# Editing a nanobody against the fourth winged-helix domain of SelB

The site poses a mixed chemical problem: acidic side chains and polar backbone groups lie among proline, leucine and valine, so a binder must cover nonpolar surface while giving the neighbouring polar groups partners. The target is an Actinomycetes protein containing the fourth winged-helix domain of elongation factor SelB.

Target sequence: MFHAPDADELASLGLGTRELAAAERTGRLLRLHDGIVLLPTAPALAMRTLTRLEQPFTTSQAQQALNTTRRIVVPLLEYLDSRVWTRRLDANHRVVVGQNH

Starting nanobody: QVQLQESGGGLVQPGGSLRLSCAASGSISSLNYIGWYRQDPGKGRELVALIRRNGRIKYAGSVKGRFTISRDNAKNTVYLEMSSLKPEDTAVYYCNAMQKLSEGIVELFWGQGTQVTVSS

This is the structural model for those sequences.
Amino acid sequence: MFHAPDADELASLGLGTRELAAAERTGRLLRLHDGIVLLPTAPALAMRTLTRLEQPFTTSQAQQALNTTRRIVVPLLEYLDSRVWTRRLDANHRVVVGQNH
Amino acid sequence: QVQLQESGGGLVQPGGSLRLSCAASGSISSLNYIGWYRQDPGKGRELVALIRRNGRIKYAGSVKGRFTISRDNAKNTVYLEMSSLKPEDTAVYYCNAMQKLSEGIVELFWGQGTQVTVSS
């Protein structure tokens, strides 16, 4: 579910910097820092899982719950923080933050 | 609307003890957790200890065996009993709590902090 191609895999698919930017602009993929590429639905799917975790949760707990690697979960969590879908409480702990309504 | 106020910080020698208190302006029995973070100016903030509604406790590895968290629901107060204090425990200690309001919506509460200094 949260699997991302590495740099060699992206190159083998013909997805260089220009191709990735084009696909991102058209909403076909989500580009995170460190060269991580995910489907645009990945953040919402992650939130469904993270909401069910005991709060606060750790980076390792998120990695295990999403069945993914540290290479993928760290930039994903930072993206969620930037969207204010999660809030980082320290280097390793976060909470899921609800939307104000 | 829960307000948290810390007290009990101060200057202590290595090996000494302190007791921090966190008084809440409302019931702590409804909070999903309440506990302590600390922040040293040269380091990031880190979890120290928390106690959950069901009584389950978590400690940071660096304080386990030396610190004890407890609560008094009747007084709406959480305590951190610190013993065998070391210079690396020097930090501002913040009380923190979370209340889940509904699915996917939480409210976080922070106190203003109390300084603990461990120094000769």

All structures and binding changes are computational predictions, not observations. Numbering is sequential along each chain and follows no antibody scheme. Each variant is compared with the parent, the best design so far.

## Lys58→Leu + Asn96→Trp + Val106→Ser

Lys58→Leu + Asn96→Trp + Val106→Ser is predicted to weaken binding. In the parent, CDR2 Lys58 hydrogen-bonds to target His93, which leucine cannot do. CDR3 Asn96 and Val106 only graze target Leu89 and Val96–Gly98, respectively. The variant has no reliable pose, and no single edit can be blamed.

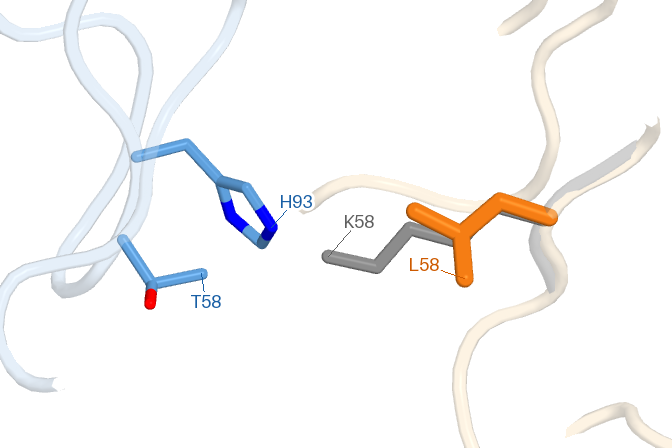
Lys58→Leu overlaid on the parent's pose near target Thr58 and His93, with the old side chain gray, the new one orange and target residues blue. Here and below, any dashes link polar atoms that lie close in one sampled model; a bond that most other predictions lack is treated as absent in the text.

## Gly104→Tyr

The binder carrying Gly104→Tyr underperforms the parent in predicted binding. This CDR3 glycine forms a backbone hydrogen bond with target Gly98. Tyrosine may restrict the loop shape that permits it, although the variant's placement is too uncertain to tell.

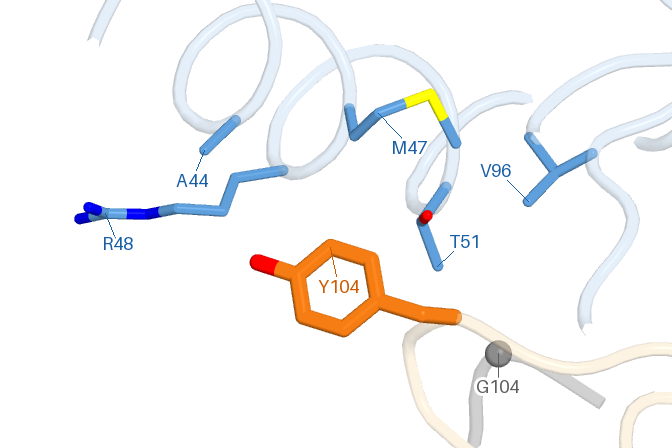
Gly104→Tyr with target Ala44, Met47, Arg48, Thr51 and Val96.

## Tyr33→Pro + Arg52→Glu + Leu108→Met

Our model suggests that Tyr33→Pro + Arg52→Glu + Leu108→Met hinders recognition. CDR1 Tyr33 rests on target Gln55 and Pro56, CDR2 Arg52 forms a salt bridge with target Glu54, and CDR3 Leu108 lies against target Arg87 and Val95. No dependable pose emerges; ring loss and charge reversal are both plausible causes.

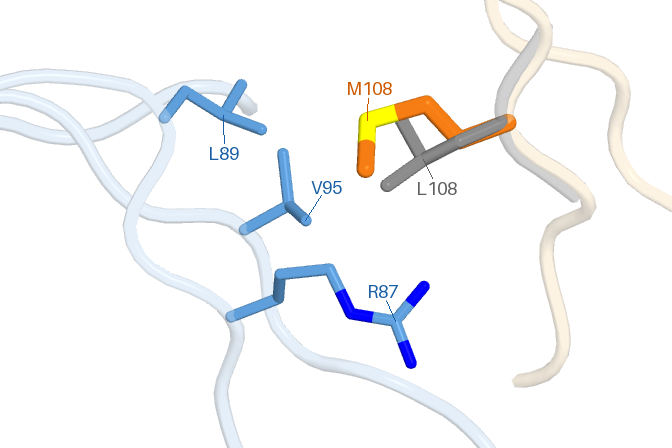
Leu108→Met overlaid on the parent's pose near target Arg87, Leu89 and Val95.

## Gly104→Trp + Val106→Trp + Leu108→Asp

With Gly104→Trp + Val106→Trp + Leu108→Asp, the nanobody is expected to bind less strongly. Its new contacts are uncertain. The indoles may crowd CDR3 beside target Val96–Gly98, while aspartate puts a charge where leucine covers target Val95.

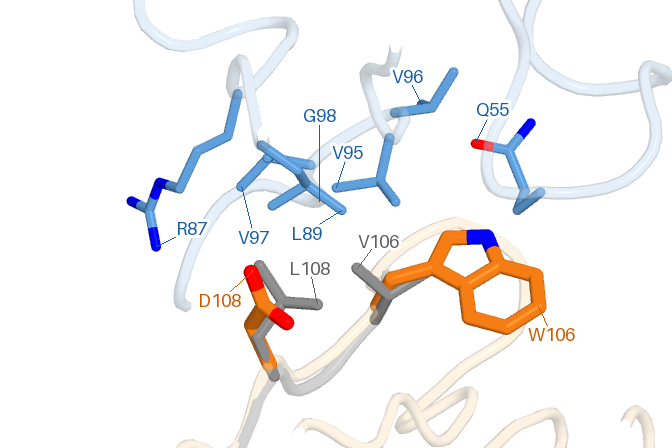
Val106→Trp + Leu108→Asp overlaid on the parent's pose near target Arg87, Leu89 and Val95–Gly98.

## Arg52→Gln

Arg52→Gln weakens predicted binding. Besides pairing with and lying against target Glu54, the arginine hydrogen-bonds to the backbone of target Gln55. The variant cannot be placed reliably, but shorter, neutral glutamine cannot form the salt bridge, which probably contributes.

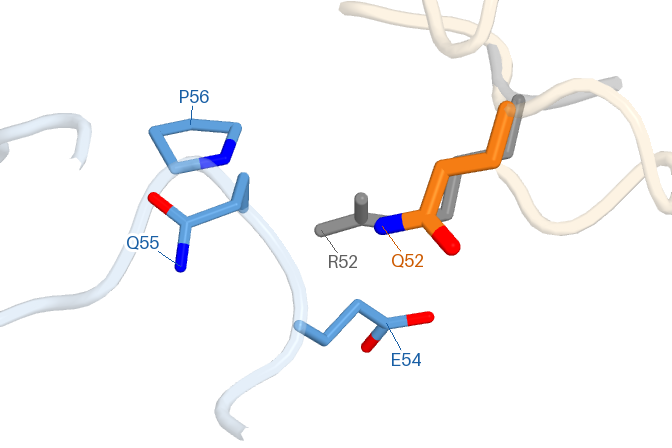
Arg52→Gln overlaid on the parent's pose near target Glu54, Gln55 and Pro56.

## Val106→Gly

The binder carrying Val106→Gly far outperforms the parent in modelled binding and replaces it. Valine only brushes target Val96–Gly98, whereas glycine makes a backbone-to-backbone hydrogen bond with Val96. Binder Ile105 also gains packing against target Val97. Removing the branched side chain probably lets CDR3 settle closer to the target's main chain.

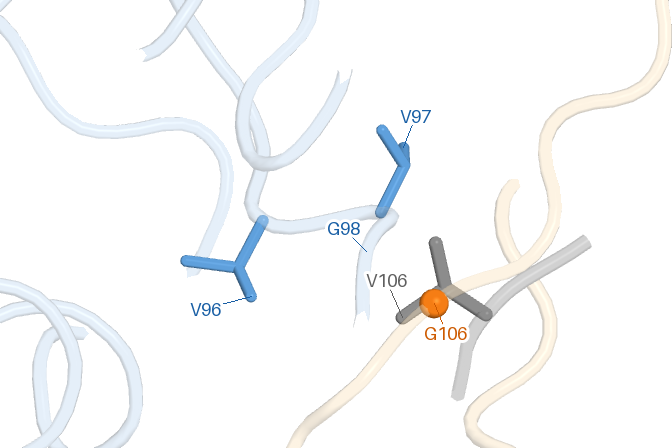
Val106→Gly with target Val96, Val97 and Gly98.

## Leu50→Phe

Our model suggests that Leu50→Phe greatly hinders recognition. CDR2 Leu50 sits against target Pro56. A rigid phenyl ring may fit this nonpolar contact less well, though no trustworthy pose shows how.

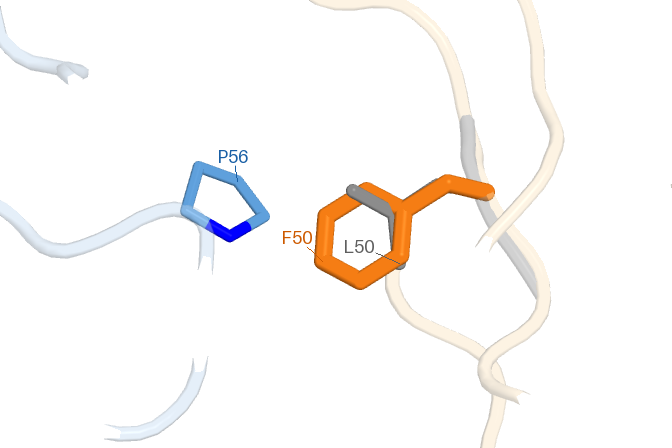
Leu50→Phe overlaid on the parent's pose near target Pro56.

## Arg56→Tyr

With Arg56→Tyr, the nanobody is expected to bind much less strongly. CDR2 Arg56 shares target Glu54 with binder Arg52 as a salt-bridge partner. The new geometry is uncertain, but the missing positive charge is a likely cause.

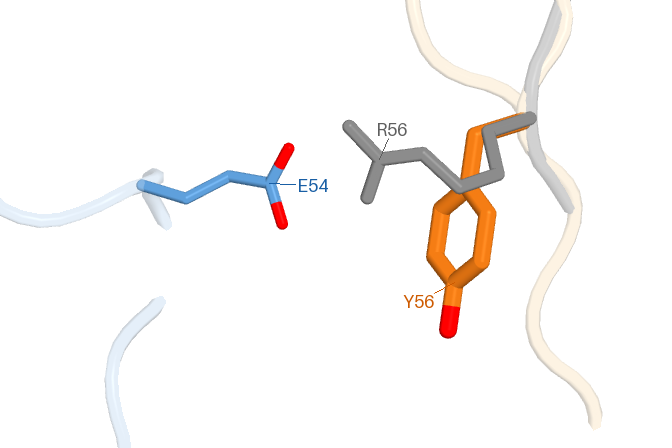
Arg56→Tyr overlaid on the parent's pose near target Glu54.

## Gly106→Ile

Gly106→Ile sharply weakens predicted binding. The pose shifts: the backbone bond to target Val96 gives way to packing and a backbone bond with target Val37, and binder Ile105 leaves target Val97. Like valine, isoleucine branches next to the backbone and may obstruct the close approach that glycine allows.

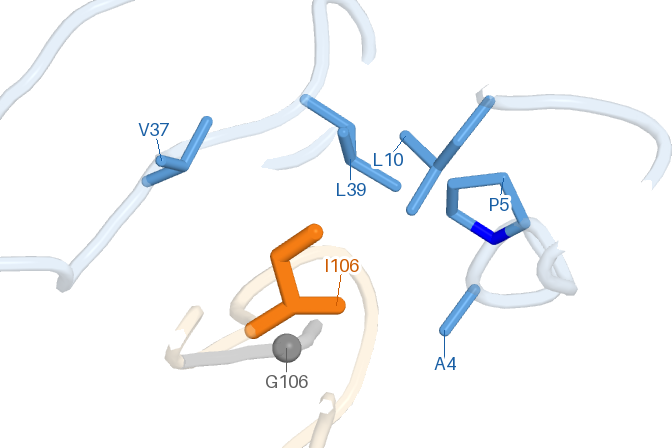
Gly106→Ile, with the parent overlaid on the new pose near target Ala4, Pro5, Leu10, Val37 and Leu39.

## Arg52→Lys + Ile105→Thr + Leu108→Met

The binder carrying Arg52→Lys + Ile105→Thr + Leu108→Met falls far below the parent in computed binding. Lysine keeps the charge facing target Glu54 but lacks arginine's flat guanidinium group. Threonine offers less nonpolar surface to target Val97–Gln99, and methionine reshapes the side chain covering target Arg87, Leu89, Val95 and Val97. The pose is unresolved, and these effects cannot be separated.

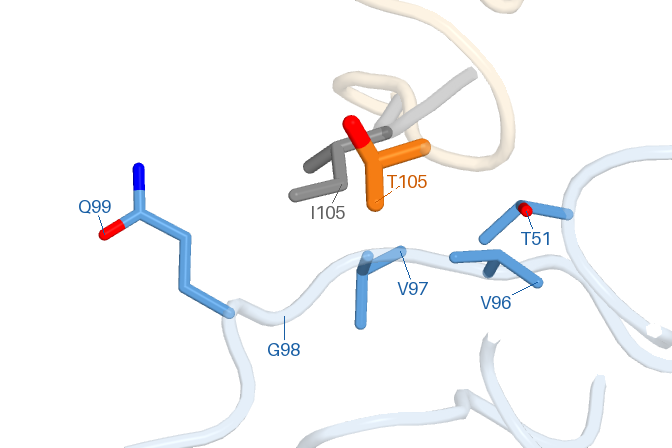
Ile105→Thr overlaid on the parent's pose near target Thr51 and Val96–Gln99.

## Arg52→Tyr

Our model suggests that Arg52→Tyr severely hinders recognition. No credible pose results. Tyrosine offers bulk and a hydrogen-bond donor, but these apparently cannot replace arginine's ion pair with target Glu54.

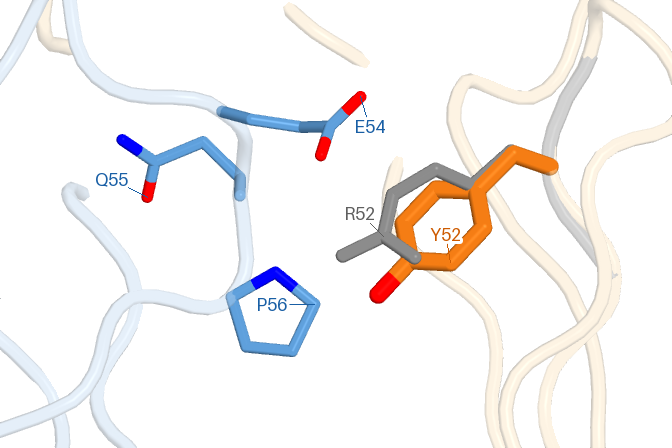
Arg52→Tyr overlaid on the parent's pose near target Glu54, Gln55 and Pro56.

## Asn32→Arg + Tyr33→Phe + Gly104→Ile

With Asn32→Arg + Tyr33→Phe + Gly104→Ile, binding is expected to be much weaker. In the parent, Asn32 skims target Gln55, Tyr33 covers target Gln55, Pro56 and Val95, and Gly104 lightly meets target Thr51 and Val96. The edits add charge and bulk and remove a hydroxyl, but without a reliable pose the contacts do not explain the loss.

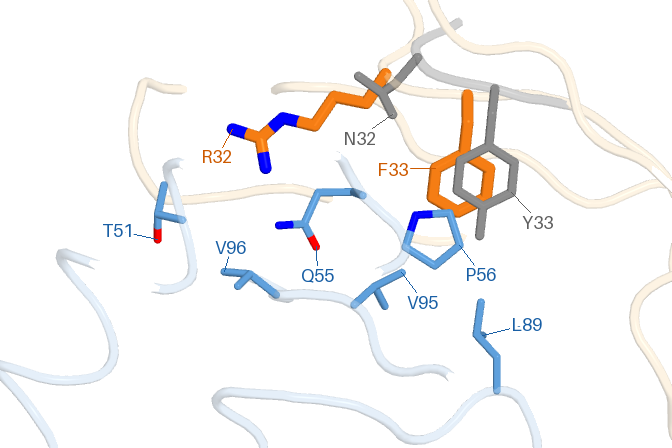
Asn32→Arg + Tyr33→Phe with target Thr51, Gln55, Pro56, Leu89, Val95 and Val96.

## Arg52→Glu

Arg52→Glu greatly weakens predicted binding. An acid replaces a salt-bridge partner of target Glu54. Although the variant's contacts are undetermined, repulsion may add to the cost of losing arginine.

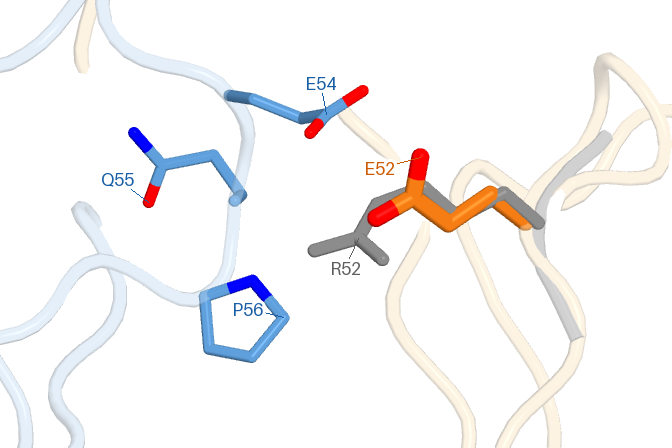
Arg52→Glu overlaid on the parent's pose near target Glu54, Gln55 and Pro56.

## Leu50→Trp

The binder carrying Leu50→Trp underperforms the parent in modelled binding. Tryptophan keeps the contact with target Pro56 and reaches His93. Binder Tyr37, Arg52 and Asn54 gain hydrogen bonds to target Asp90, the Pro56 backbone and Glu54, respectively. However, framework Leu47 loses its backbone bond to target Asp90 and its packing against His93, and binder Tyr33 leaves target Gln55. These losses appear to outweigh the gains, suggesting, as with phenylalanine, that a ring fits poorly here.

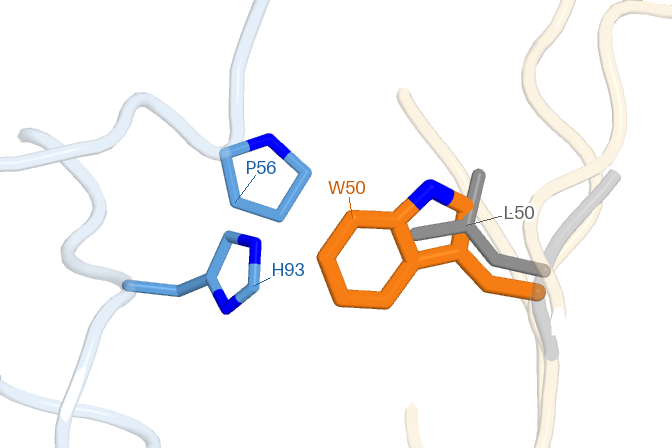
Leu50→Trp with target Pro56 and His93.

## Gly104→Tyr

Our model suggests that Gly104→Tyr, now made alongside Gly106, enhances recognition, and this variant becomes the parent. Where glycine only grazes target Thr51 and Val96, tyrosine lies against the target helix at Met47, Arg48 and Thr51, and against Gln99. Binder Lys100 and the Glu103 backbone gain hydrogen bonds to target Thr51. In exchange, binder Ile105 loses its packing on target Val97, and Gly106 its bond to target Val96.

The same edit is unfavourable in the starting design, which differs only at position 106. Glycine there probably gives the loop freedom to accommodate the ring.

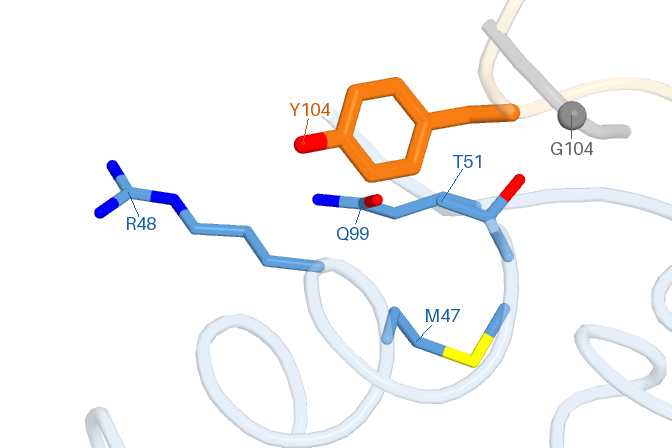
Gly104→Tyr, with the parent overlaid on the new pose near target Met47, Arg48, Thr51 and Gln99.

## Met98→Glu

With Met98→Glu, the nanobody is expected to bind far less strongly. CDR3 Met98 nestles against target Gln55 and Val95. The variant yields no convincing pose, plausibly because stripping water from a carboxylate beside valine is costly.

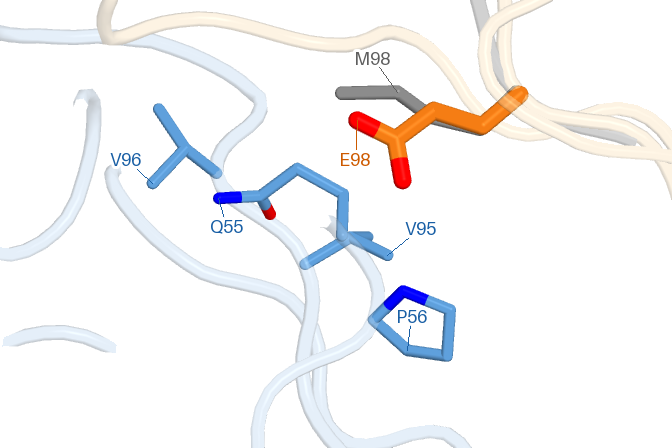
Met98→Glu overlaid on the parent's pose near target Gln55, Pro56, Val95 and Val96.

## Arg56→Lys + Met98→Tyr + Leu108→Val

Arg56→Lys + Met98→Tyr + Leu108→Val strengthens predicted binding and is carried forward. Binder Tyr98 keeps methionine's contacts with target Gln55 and Val95, extends to Val96 and hydrogen-bonds to its backbone. Binder Lys56 gives up the salt bridge and scarcely reaches target Glu54, while Val108 only brushes the patch that leucine covers. The contacts point to tyrosine as the source of the gain, but no variant isolates it.

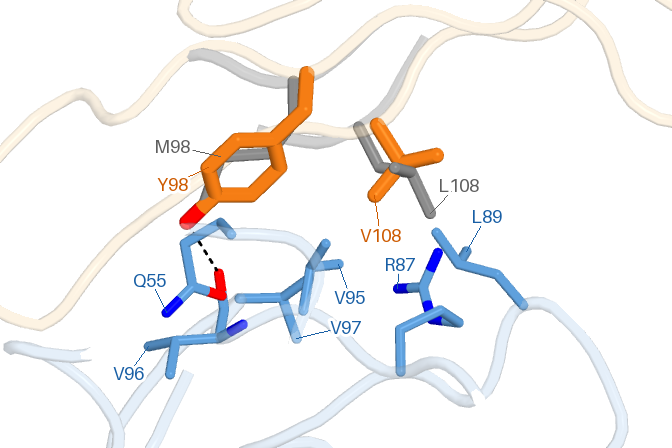
Met98→Tyr + Leu108→Val with target Gln55, Arg87, Leu89 and Val95–Val97.

## Arg56→Lys + Met98→Tyr + Gly104→Tyr + Val106→Gly + Leu108→Val

The best design overall combines these edits. It is predicted to bind far better than the starting nanobody, with a confidently modelled interface.

Final sequence: QVQLQESGGGLVQPGGSLRLSCAASGSISSLNYIGWYRQDPGKGRELVALIRRNGKIKYAGSVKGRFTISRDNAKNTVYLEMSSLKPEDTAVYYCNAYQKLSEYIGEVFWGQGTQVTVSS

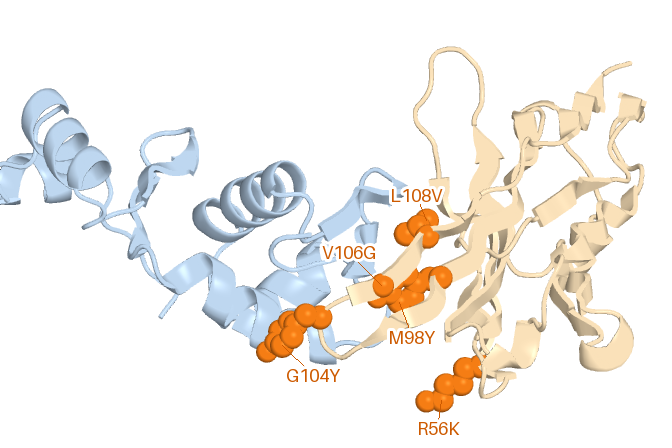
The final complex, with the target pale blue, the binder pale orange and side chains that differ from the start as orange spheres.

The predictions favor a CDR3 that pairs with the target's backbone and presents rings to the surrounding surface. In the final design, binder Gly106 and Tyr104 form backbone bonds with target Val97 and Gly98, respectively. Tyr104 also covers the helix at Met47, Arg48 and Thr51, and Tyr98 spans target Gln55, Val95 and Val96.

Elsewhere they favor arginine at binder position 52 against target Glu54, with compact Leu50 and aromatic Tyr33 on target Pro56. Framework Tyr37, Arg45 and Leu47, never edited, join Lys58 in holding target Leu89, Asp90 and His93. Lys56 and Val108 are tolerated, at least alongside Tyr98.

The predictions argue against neutral or acidic replacements for binder Arg52, aromatic rings at 50, tyrosine at 56, an acid at 98 and β-branched side chains at 106. Tyrosine at 104 is favored with glycine at 106 and disfavored with valine there.